The target is L-rhamnose mutarotase from Actinomycetes: MTTFPTTPVPIPANQHRSRRFGQVIGVHPEHRQEYLRLHAAVWPEVEAALTRANVRNYTIFIHDDLLFAYFEYVGDDLEADLASIAADPTTQRWWTHTDPCQRRLTDGPGGPWTEMTEVWHLD

The starting design is a 63-residue minibinder: DIEKLEREIRYFLAMIVRYANLFLWAASQGGPEDERDAAFYKKNLKYYIERLEKAIEALEKAR

Predicted starting complex, target first:
């Protein structure tokens, strides 16, 4: 489970049904296999919480010690949906397993994932 | 708006729990990187505690 930023991101002016998010974080080498094992069988309630929160096409890639997350948001109230994910007790428990595996790349509020800027998109 | 403040309060509370767990994990480790991580998690914990306090005060005034 990724952590969303604390500052709401505006819905794009085109009022597209989705917004696209790219995030990057490190994985501790000694916990890489545990991270992969966890994500081979993500807990169903964690998946359901994401789906209910209008998150779609959530994908995590790994290269070396970096994890890259991509997802789309198709809802109308991102702040409310982020709050619903964070408030889910199963998601909170899930994070106690995944957070120790991850190595933050930046210091700052929000996170632990670093938000990336979208520089190009093709529908 | 009262519904927005209520959602913010729930979000900040959830993030307090998350960073408290991260702090406890990092503090249980013994290395210098773990000490830096614990300090970072404590800073984020403090941030969300302050955000929660302000949101509660705002909700009380709006009611």
């Amino acid at each position: 489970m990724t952590t969303f930023p604390t500052t709401p991101v505006p819905i794009p002016a085109n009022q597209h049904r989705s917004r696209r998010f790219g995030q990057v974080i490190g994985v501790h080498p000694e916990h890489r296999q545990e991270y992969l094992r966890l994500h081979a069988a993500v807990w169903p309630e964690v998946e359901a919480a994401l789906t209910r929160a209008n998150v779609r096409n959530y994908t995590i890639f790994i290269h070396d010690d970096l994890l890259f997350a991509y997802f789309e948001y198709v809802g109308d109230d991102l702040e409310a949906d982020l709050a619903s994910i964070a408030a889910d007790p199963t998601t909170q428990r899930w994070w106690t397993h995944t957070d120790p595996c991850q190595r933050r790349l930046t210091d700052g509020p929000g996170g632990p994932w670093t938000e990336m800027t979208e520089v190009w998109h093709l529908d | 708006d009262i519904e927005k403040l209520e959602r913010e309060i729930r979000y900040f509370l959830a993030m307090i729990v998350r960073y408290a767990n991260l702090f406890l994990w990092a503090a249980s480790q013994g290395g210098p990187e773990d000490e830096r991580d614990a300090a970072f998690y404590k800073k984020n914990l403090k941030y969300y505690i302050e955000r929660l306090e302000k949101a509660i005060e705002a909700l009380e005034k709006a009611r």

The binder's first helix lies along the target's helical residues from E79 to P100, while its second faces target loops, including the stretch from R104 to P112. Every structure and outcome here is a computed prediction, and nothing has been measured in an assay. Each round alters the working design, the best so far, and substitutions always refer to the binder.

## Round 1

What does R18V+F40A do?

Result: it ranks lower, and the model cannot place it reliably. Binder R18 lay against target W95 and formed a salt bridge with D99, while binder F40 covered target R104 and D107. Smaller side chains probably cannot span either gap.

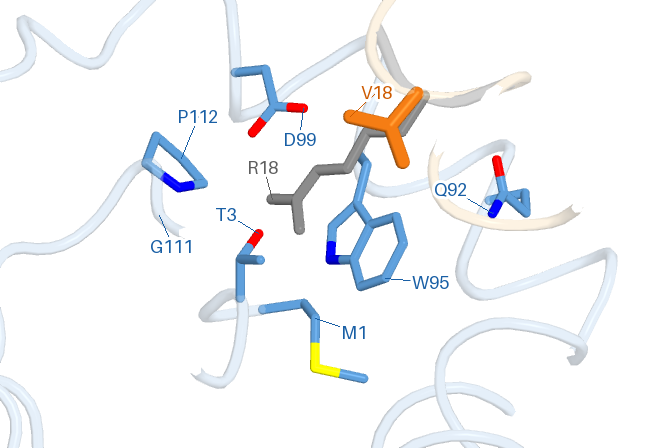
R18V, laid onto the earlier pose near target W95 and D99, with the old side chain gray, the new orange and target residues blue. Dashes in these pictures mark polar contacts in a single prediction; a bond that most other predictions lack is treated as absent in the text.

## Round 2

How does R7S+E8K fare?

Result: it ranks far higher and becomes the working design. Binder E8 sat beside target E79, negative against negative; now S7 and K8 both touch E79. The pose shifts, and salt bridges are lost, including binder R7's with target D77. Relief of the repulsion plausibly outweighs them.

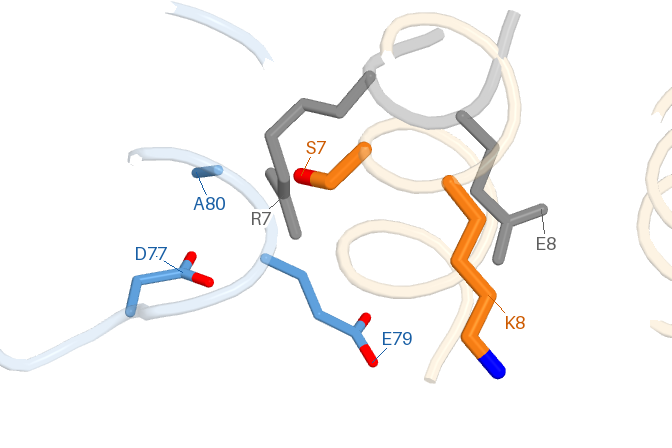
R7S+E8K with target D77, E79 and A80.

## Round 3

What comes of A14I+K43L?

Result: it ranks far lower, with no dependable pose. Binder A14 touched target A86 and made a backbone hydrogen bond with Q92; binder K43 bonded to the backbone of target D107. Leucine cannot replace lysine's bond, but the cause remains unclear.

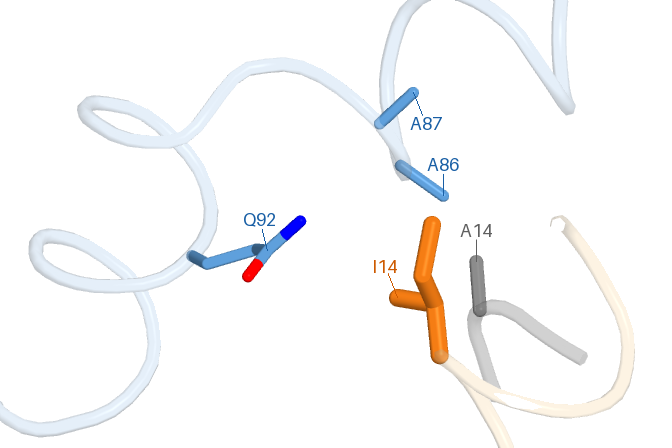
A14I with target A86, A87 and Q92.

## Round 4

And V17I+R18P+F40L?

Result: this ranks far lower, and its placement is uncertain. The original residues met target Q92, W95, D99 and R104. Proline lacks the backbone NH that a helix needs, so R18P may distort the first helix as well as removing a salt bridge.

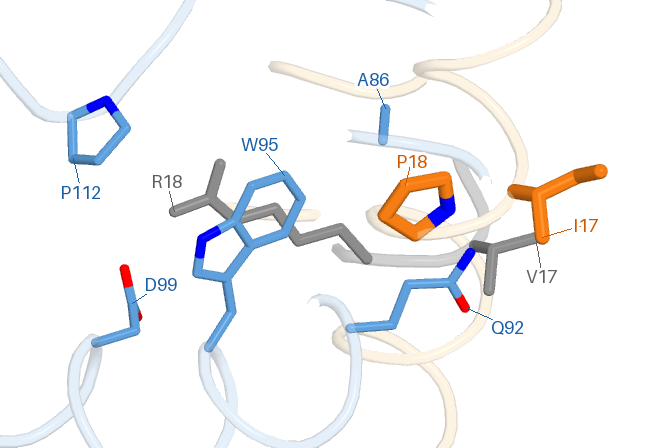
V17I+R18P near target Q92, W95 and D99.

## Round 5

Where does E33F+K43L land?

Result: it ranks higher and is kept. Binder E33 was close to target E30, another acid; F33 removes that charge without finding a steady partner. Binder L43 trades lysine's hydrogen bond for nonpolar contact with target P109. Evidently K43L can be tolerated, although the gain may come from lost repulsion.

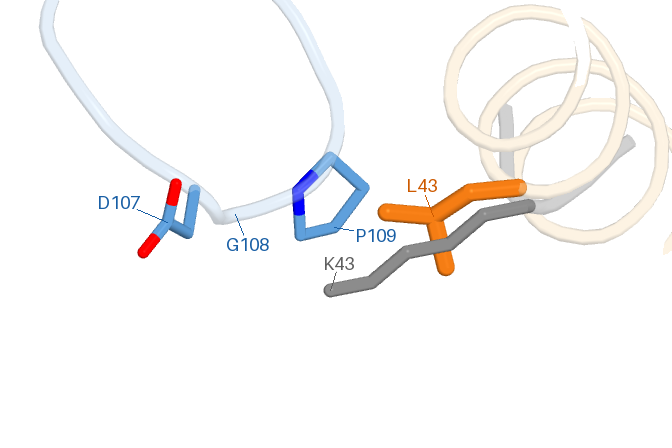
K43L with target D107, G108 and P109.

## Round 6

What happens with A14I+D37N+F40Q?

Result: the design ranks higher, and all three carry forward. In a shifted pose, binder I14 reaches target A87 as well as A86. Binder N37 hydrogen-bonds to target H28 and the P100 backbone, which aspartate only grazed. Binder Q40 gives up phenylalanine's contact with target P112 but bonds to the R104 backbone. Amides probably suit these loops' exposed polar groups. A14I, part of a losing pair in round 3, thus depends on its company.

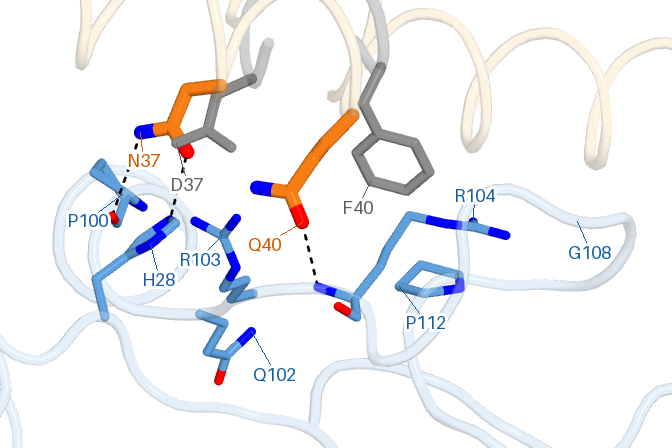
D37N+F40Q with target H28, P100, R103 and R104.

## Round 7

How about I14M+Y47R+R51I?

Result: it ranks far lower. Binder M14 keeps target A86 and A87, and I51 meets target P109 where arginine met T6. Binder Y47 covered target T6, G110 and G111; R47 instead forms a salt bridge with D107 but approaches the positive R104. That repulsion and the lost ring may outweigh the bridge.

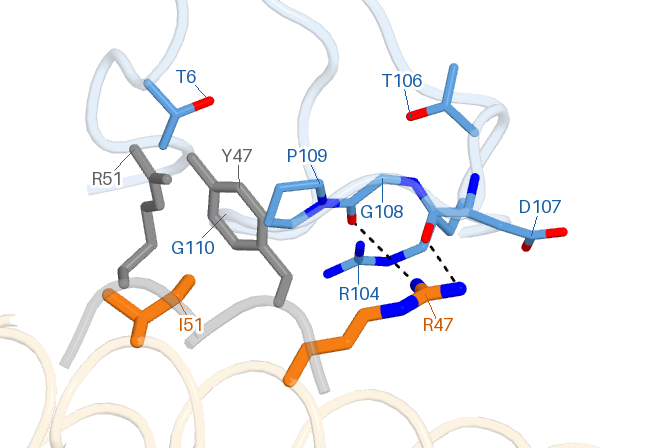
Y47R+R51I with target T6, R104, D107 and P109.

## Round 8

What follows from M15Y+N37E?

Result: it ranks far lower, and no credible pose emerges. Flexible binder M15 rested against target W95, where tyrosine may be too bulky. N37E also removes the amide that bonded to target H28 and P100, and glutamate cannot donate to a backbone carbonyl.

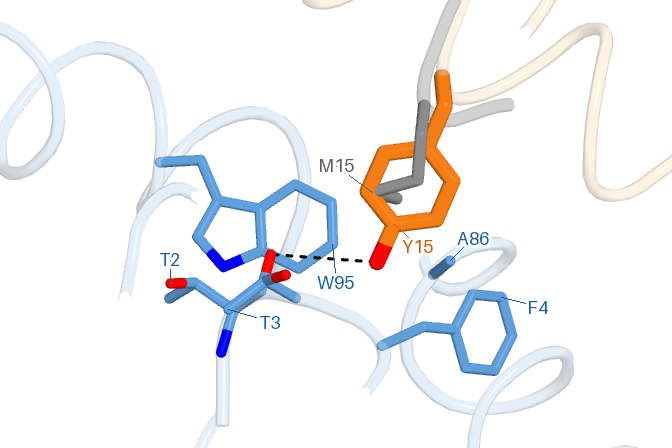
M15Y near target F4, A86 and W95.

## Round 9

Where does K4H+K8Q+N44W rank?

Result: far lower. Binder H4 loses lysine's salt bridge with target E79, although Q8 still touches that acid. Binder W44 spreads across target I25, R104, G111 and P112 but sacrifices asparagine's hydrogen bond to R104. Added bulk seemingly fails to repay the lost polar interactions.

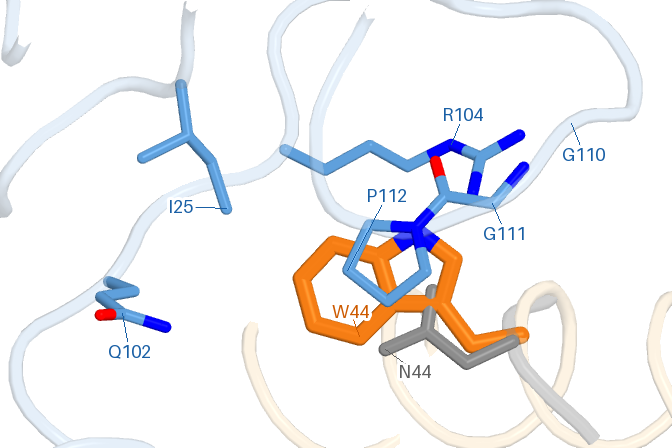
N44W with target I25, R104, G111 and P112.

## Round 10

What does R18I+Q40L+Y47A do?

Result: it ranks far lower, without a trustworthy pose. Together these remove the salt bridge to target D99, the hydrogen bond to the R104 backbone and the ring over G110 and G111. Any of those losses could matter.

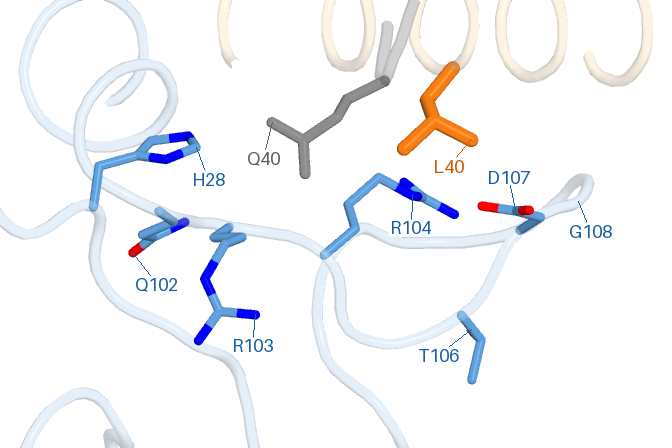
Q40L near target Q102, R103 and R104.

## Round 11

How does R18F+Y41F compare?

Result: it ranks about the same and is not adopted. Binder F18 retains target W95 without arginine's bridge to D99. Binder F41 settles against target D99 and P100, which tyrosine only brushed, and binder Y19 gains a hydrogen bond to D99. The bridge appears replaceable when other contacts compensate.

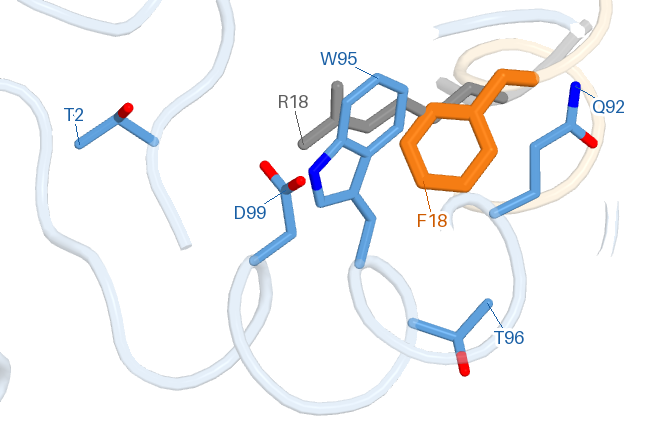
R18F with target W95 and D99.

## Round 12

And R18L+L22Q+Y47F?

Result: this ranks far lower, with no reliable placement. Binder R18 and L22 both met target D99, and Y47 lay over the target's glycines. Leucine offers target W95 neither arginine's flat guanidinium nor a ring, though the other substitutions may share the blame.

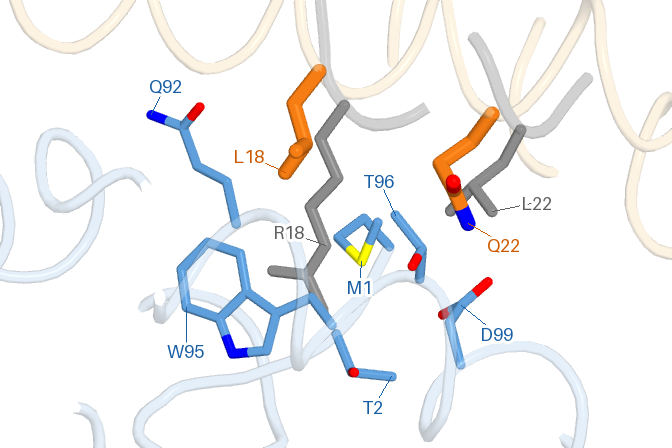
R18L+L22Q near target W95, T96 and D99.

## Round 13

What comes of R18Y+L22M+A39R?

Result: it ranks higher, giving a new working design. Binder Y18 lies against target Q92 and W95 and hydrogen-bonds to the W95 backbone and to D99, replacing the salt bridge. Tyrosine plausibly suits a spot with both aromatic and acidic character. Binder M22 meets target T96 where leucine met D99, and binder Y19 now bonds to D99. Position 39 has no lasting target contact before or after.

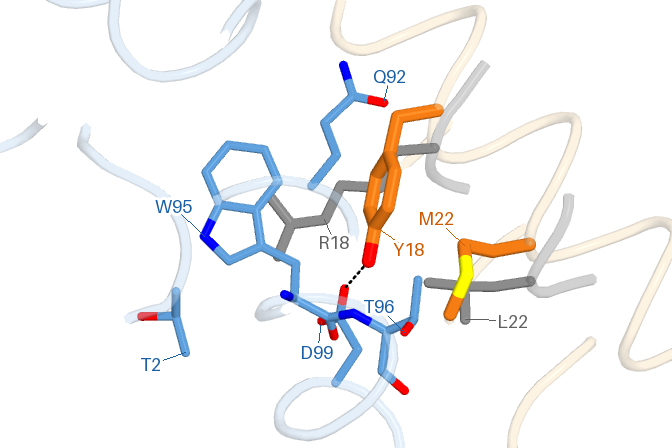
R18Y+L22M with target Q92, W95, T96 and D99.

## Round 14

How does Y19G+Y47S fare?

Result: it ranks far lower. Binder G19 loses tyrosine's hold on target D99 and P112, and glycine tends to weaken helices. Binder S47 bonds to the target's G110 backbone but leaves G111, probably a poor exchange for a broad ring.

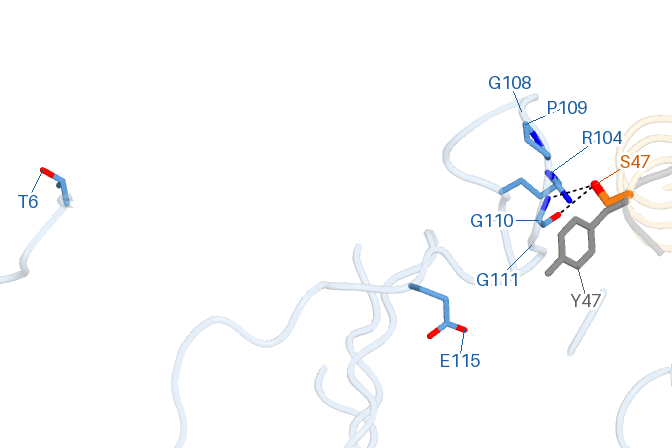
Y47S with target G110 and G111.

## Round 15

What about S7T+F12I+Y18M?

Result: the variant ranks far lower. Binder T7 keeps serine's contacts with target E79 and A80, and position 12 stays out of steady contact. Binder M18 still touches target W95 but loses Q92 and tyrosine's hydrogen bonds, making it the likeliest cause.

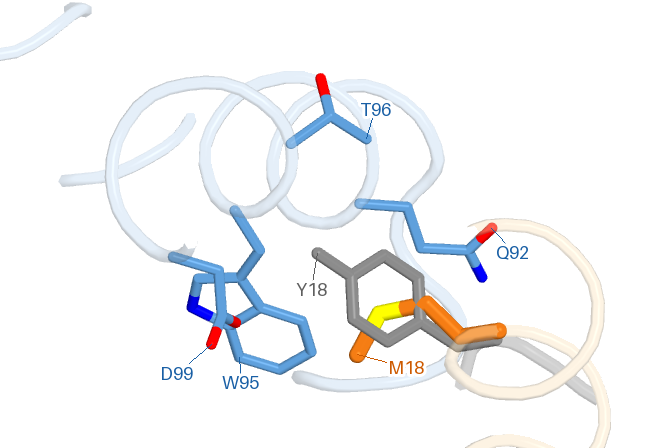
Y18M with target Q92, W95 and D99.

## Round 16

Where does Q40R+N44Q land?

Result: it ranks far lower. Binder Q44 preserves asparagine's contacts with target R104 and P112. Binder R40 bonds to the target backbone at D99 instead of Q102 and R104, while binder Y19 loses D99 and P112. The longer side chain may disturb this network.

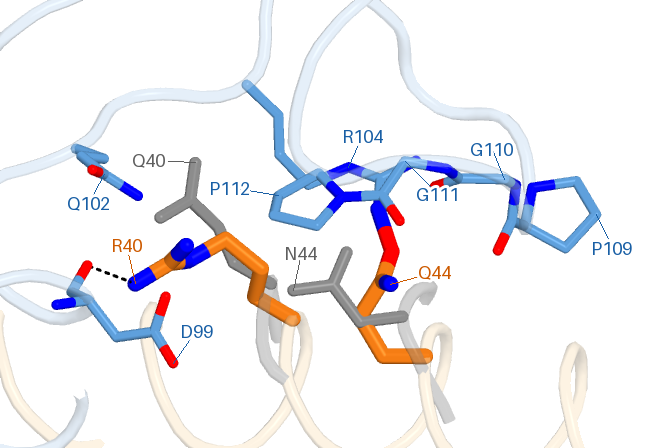
Q40R+N44Q with target D99, Q102, R104 and P112.

## Round 17

What happens with F33L+Q40E?

Result: the ranking is essentially unchanged, and the working design stays. Binder L33 only skims target E30, which phenylalanine rested against. Binder E40 loses the bond to target Q102 but keeps the one to the R104 backbone, suggesting that this bond matters more than the amide itself.

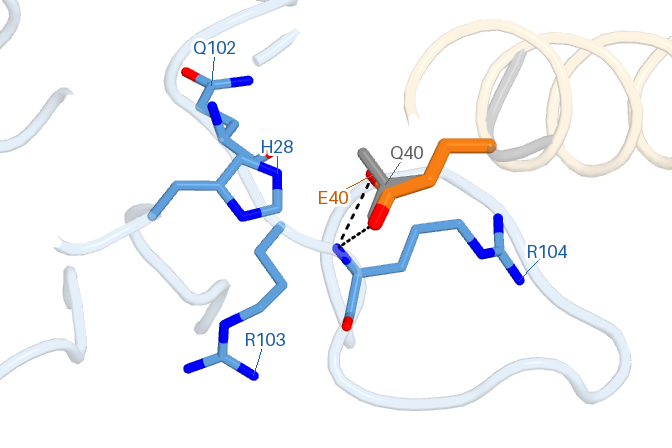
Q40E with target Q102, R103 and R104.

## Round 18

And Y19S+N37W?

Result: this ranks far lower. Binder N37 by now only grazes target H28 and P100; W37 presses against D99 and P100, and the pose shifts. Binder S19 loses target D99 and P112, and Y18 loses its bond to the target's W95 backbone. New hydrogen bonds from the second helix apparently do not compensate.

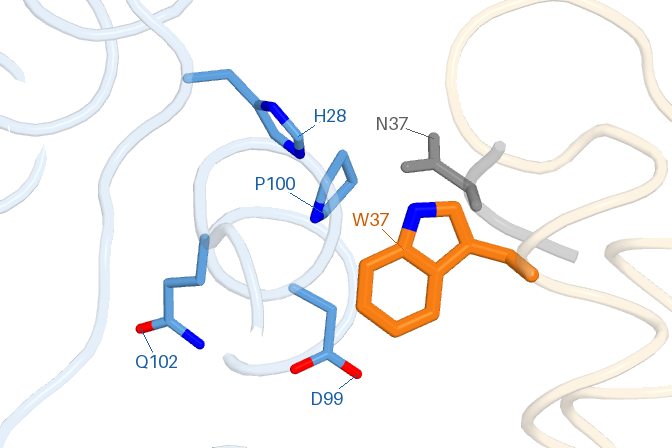
N37W with target H28, D99 and P100.

## Round 19

How does Y18A+L43Y+Y47A compare?

Result: it ranks far lower. In a shifted pose, binder A18 touches target A86 and Q92 but loses W95 and D99. Binder Y43 and A47 move toward target P109, abandoning R104 and D107, and G110 and G111, respectively. Losing the tyrosines at 18 and 47 probably removes important anchors.

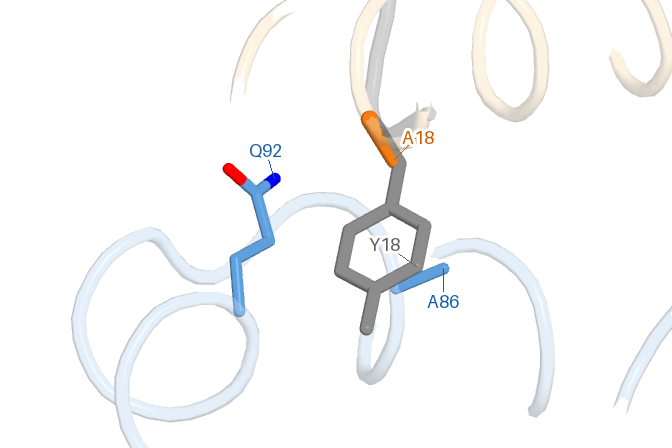
Y18A near target A86 and Q92, with the old binder laid onto the new pose.

## What the target wants

The best design comes from round 13 and ranks far higher than the start, with a confidently predicted interface: DIEKLESKIRYFLIMIVYYANMFLWAASQGGPFDERNARQYKLNLKYYIERLEKAIEALEKAR

It carries R7S+E8K+A14I+R18Y+L22M+E33F+D37N+A39R+F40Q+K43L.

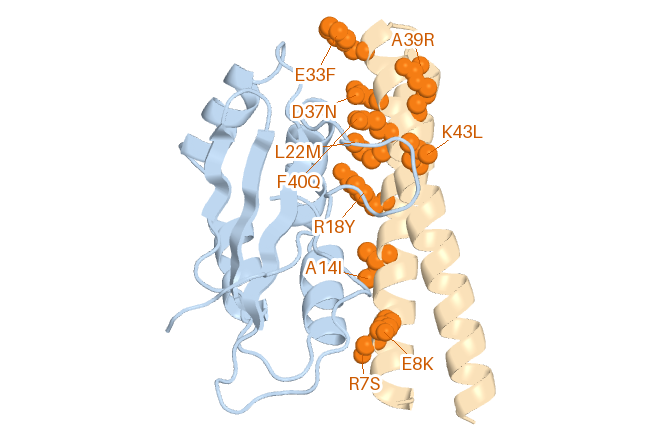
The final complex, with the target pale blue, the binder pale orange and side chains that differ from the start as orange spheres.

Substitutions always came in groups, so individual preferences are inferences. On the binder's first helix, the predictions favor Y11 and I14 against the target's alanine-rich patch around A86, M15 against target W95, and tyrosines at 18 and 19 that supply rings and hydrogen bonds to target D99.

On the second helix, they favor glutamine or glutamate at 40 bonding to the target's R104 backbone, N44 bonding to that same arginine, and Y47 over target G110 and G111.

They disfavor acids at binder positions 8 and 33, facing target E79 and E30, as well as aliphatic residues or proline at 18, small residues at 19 and replacement of Y47. Extra bulk or a new salt bridge is not by itself expected to strengthen binding.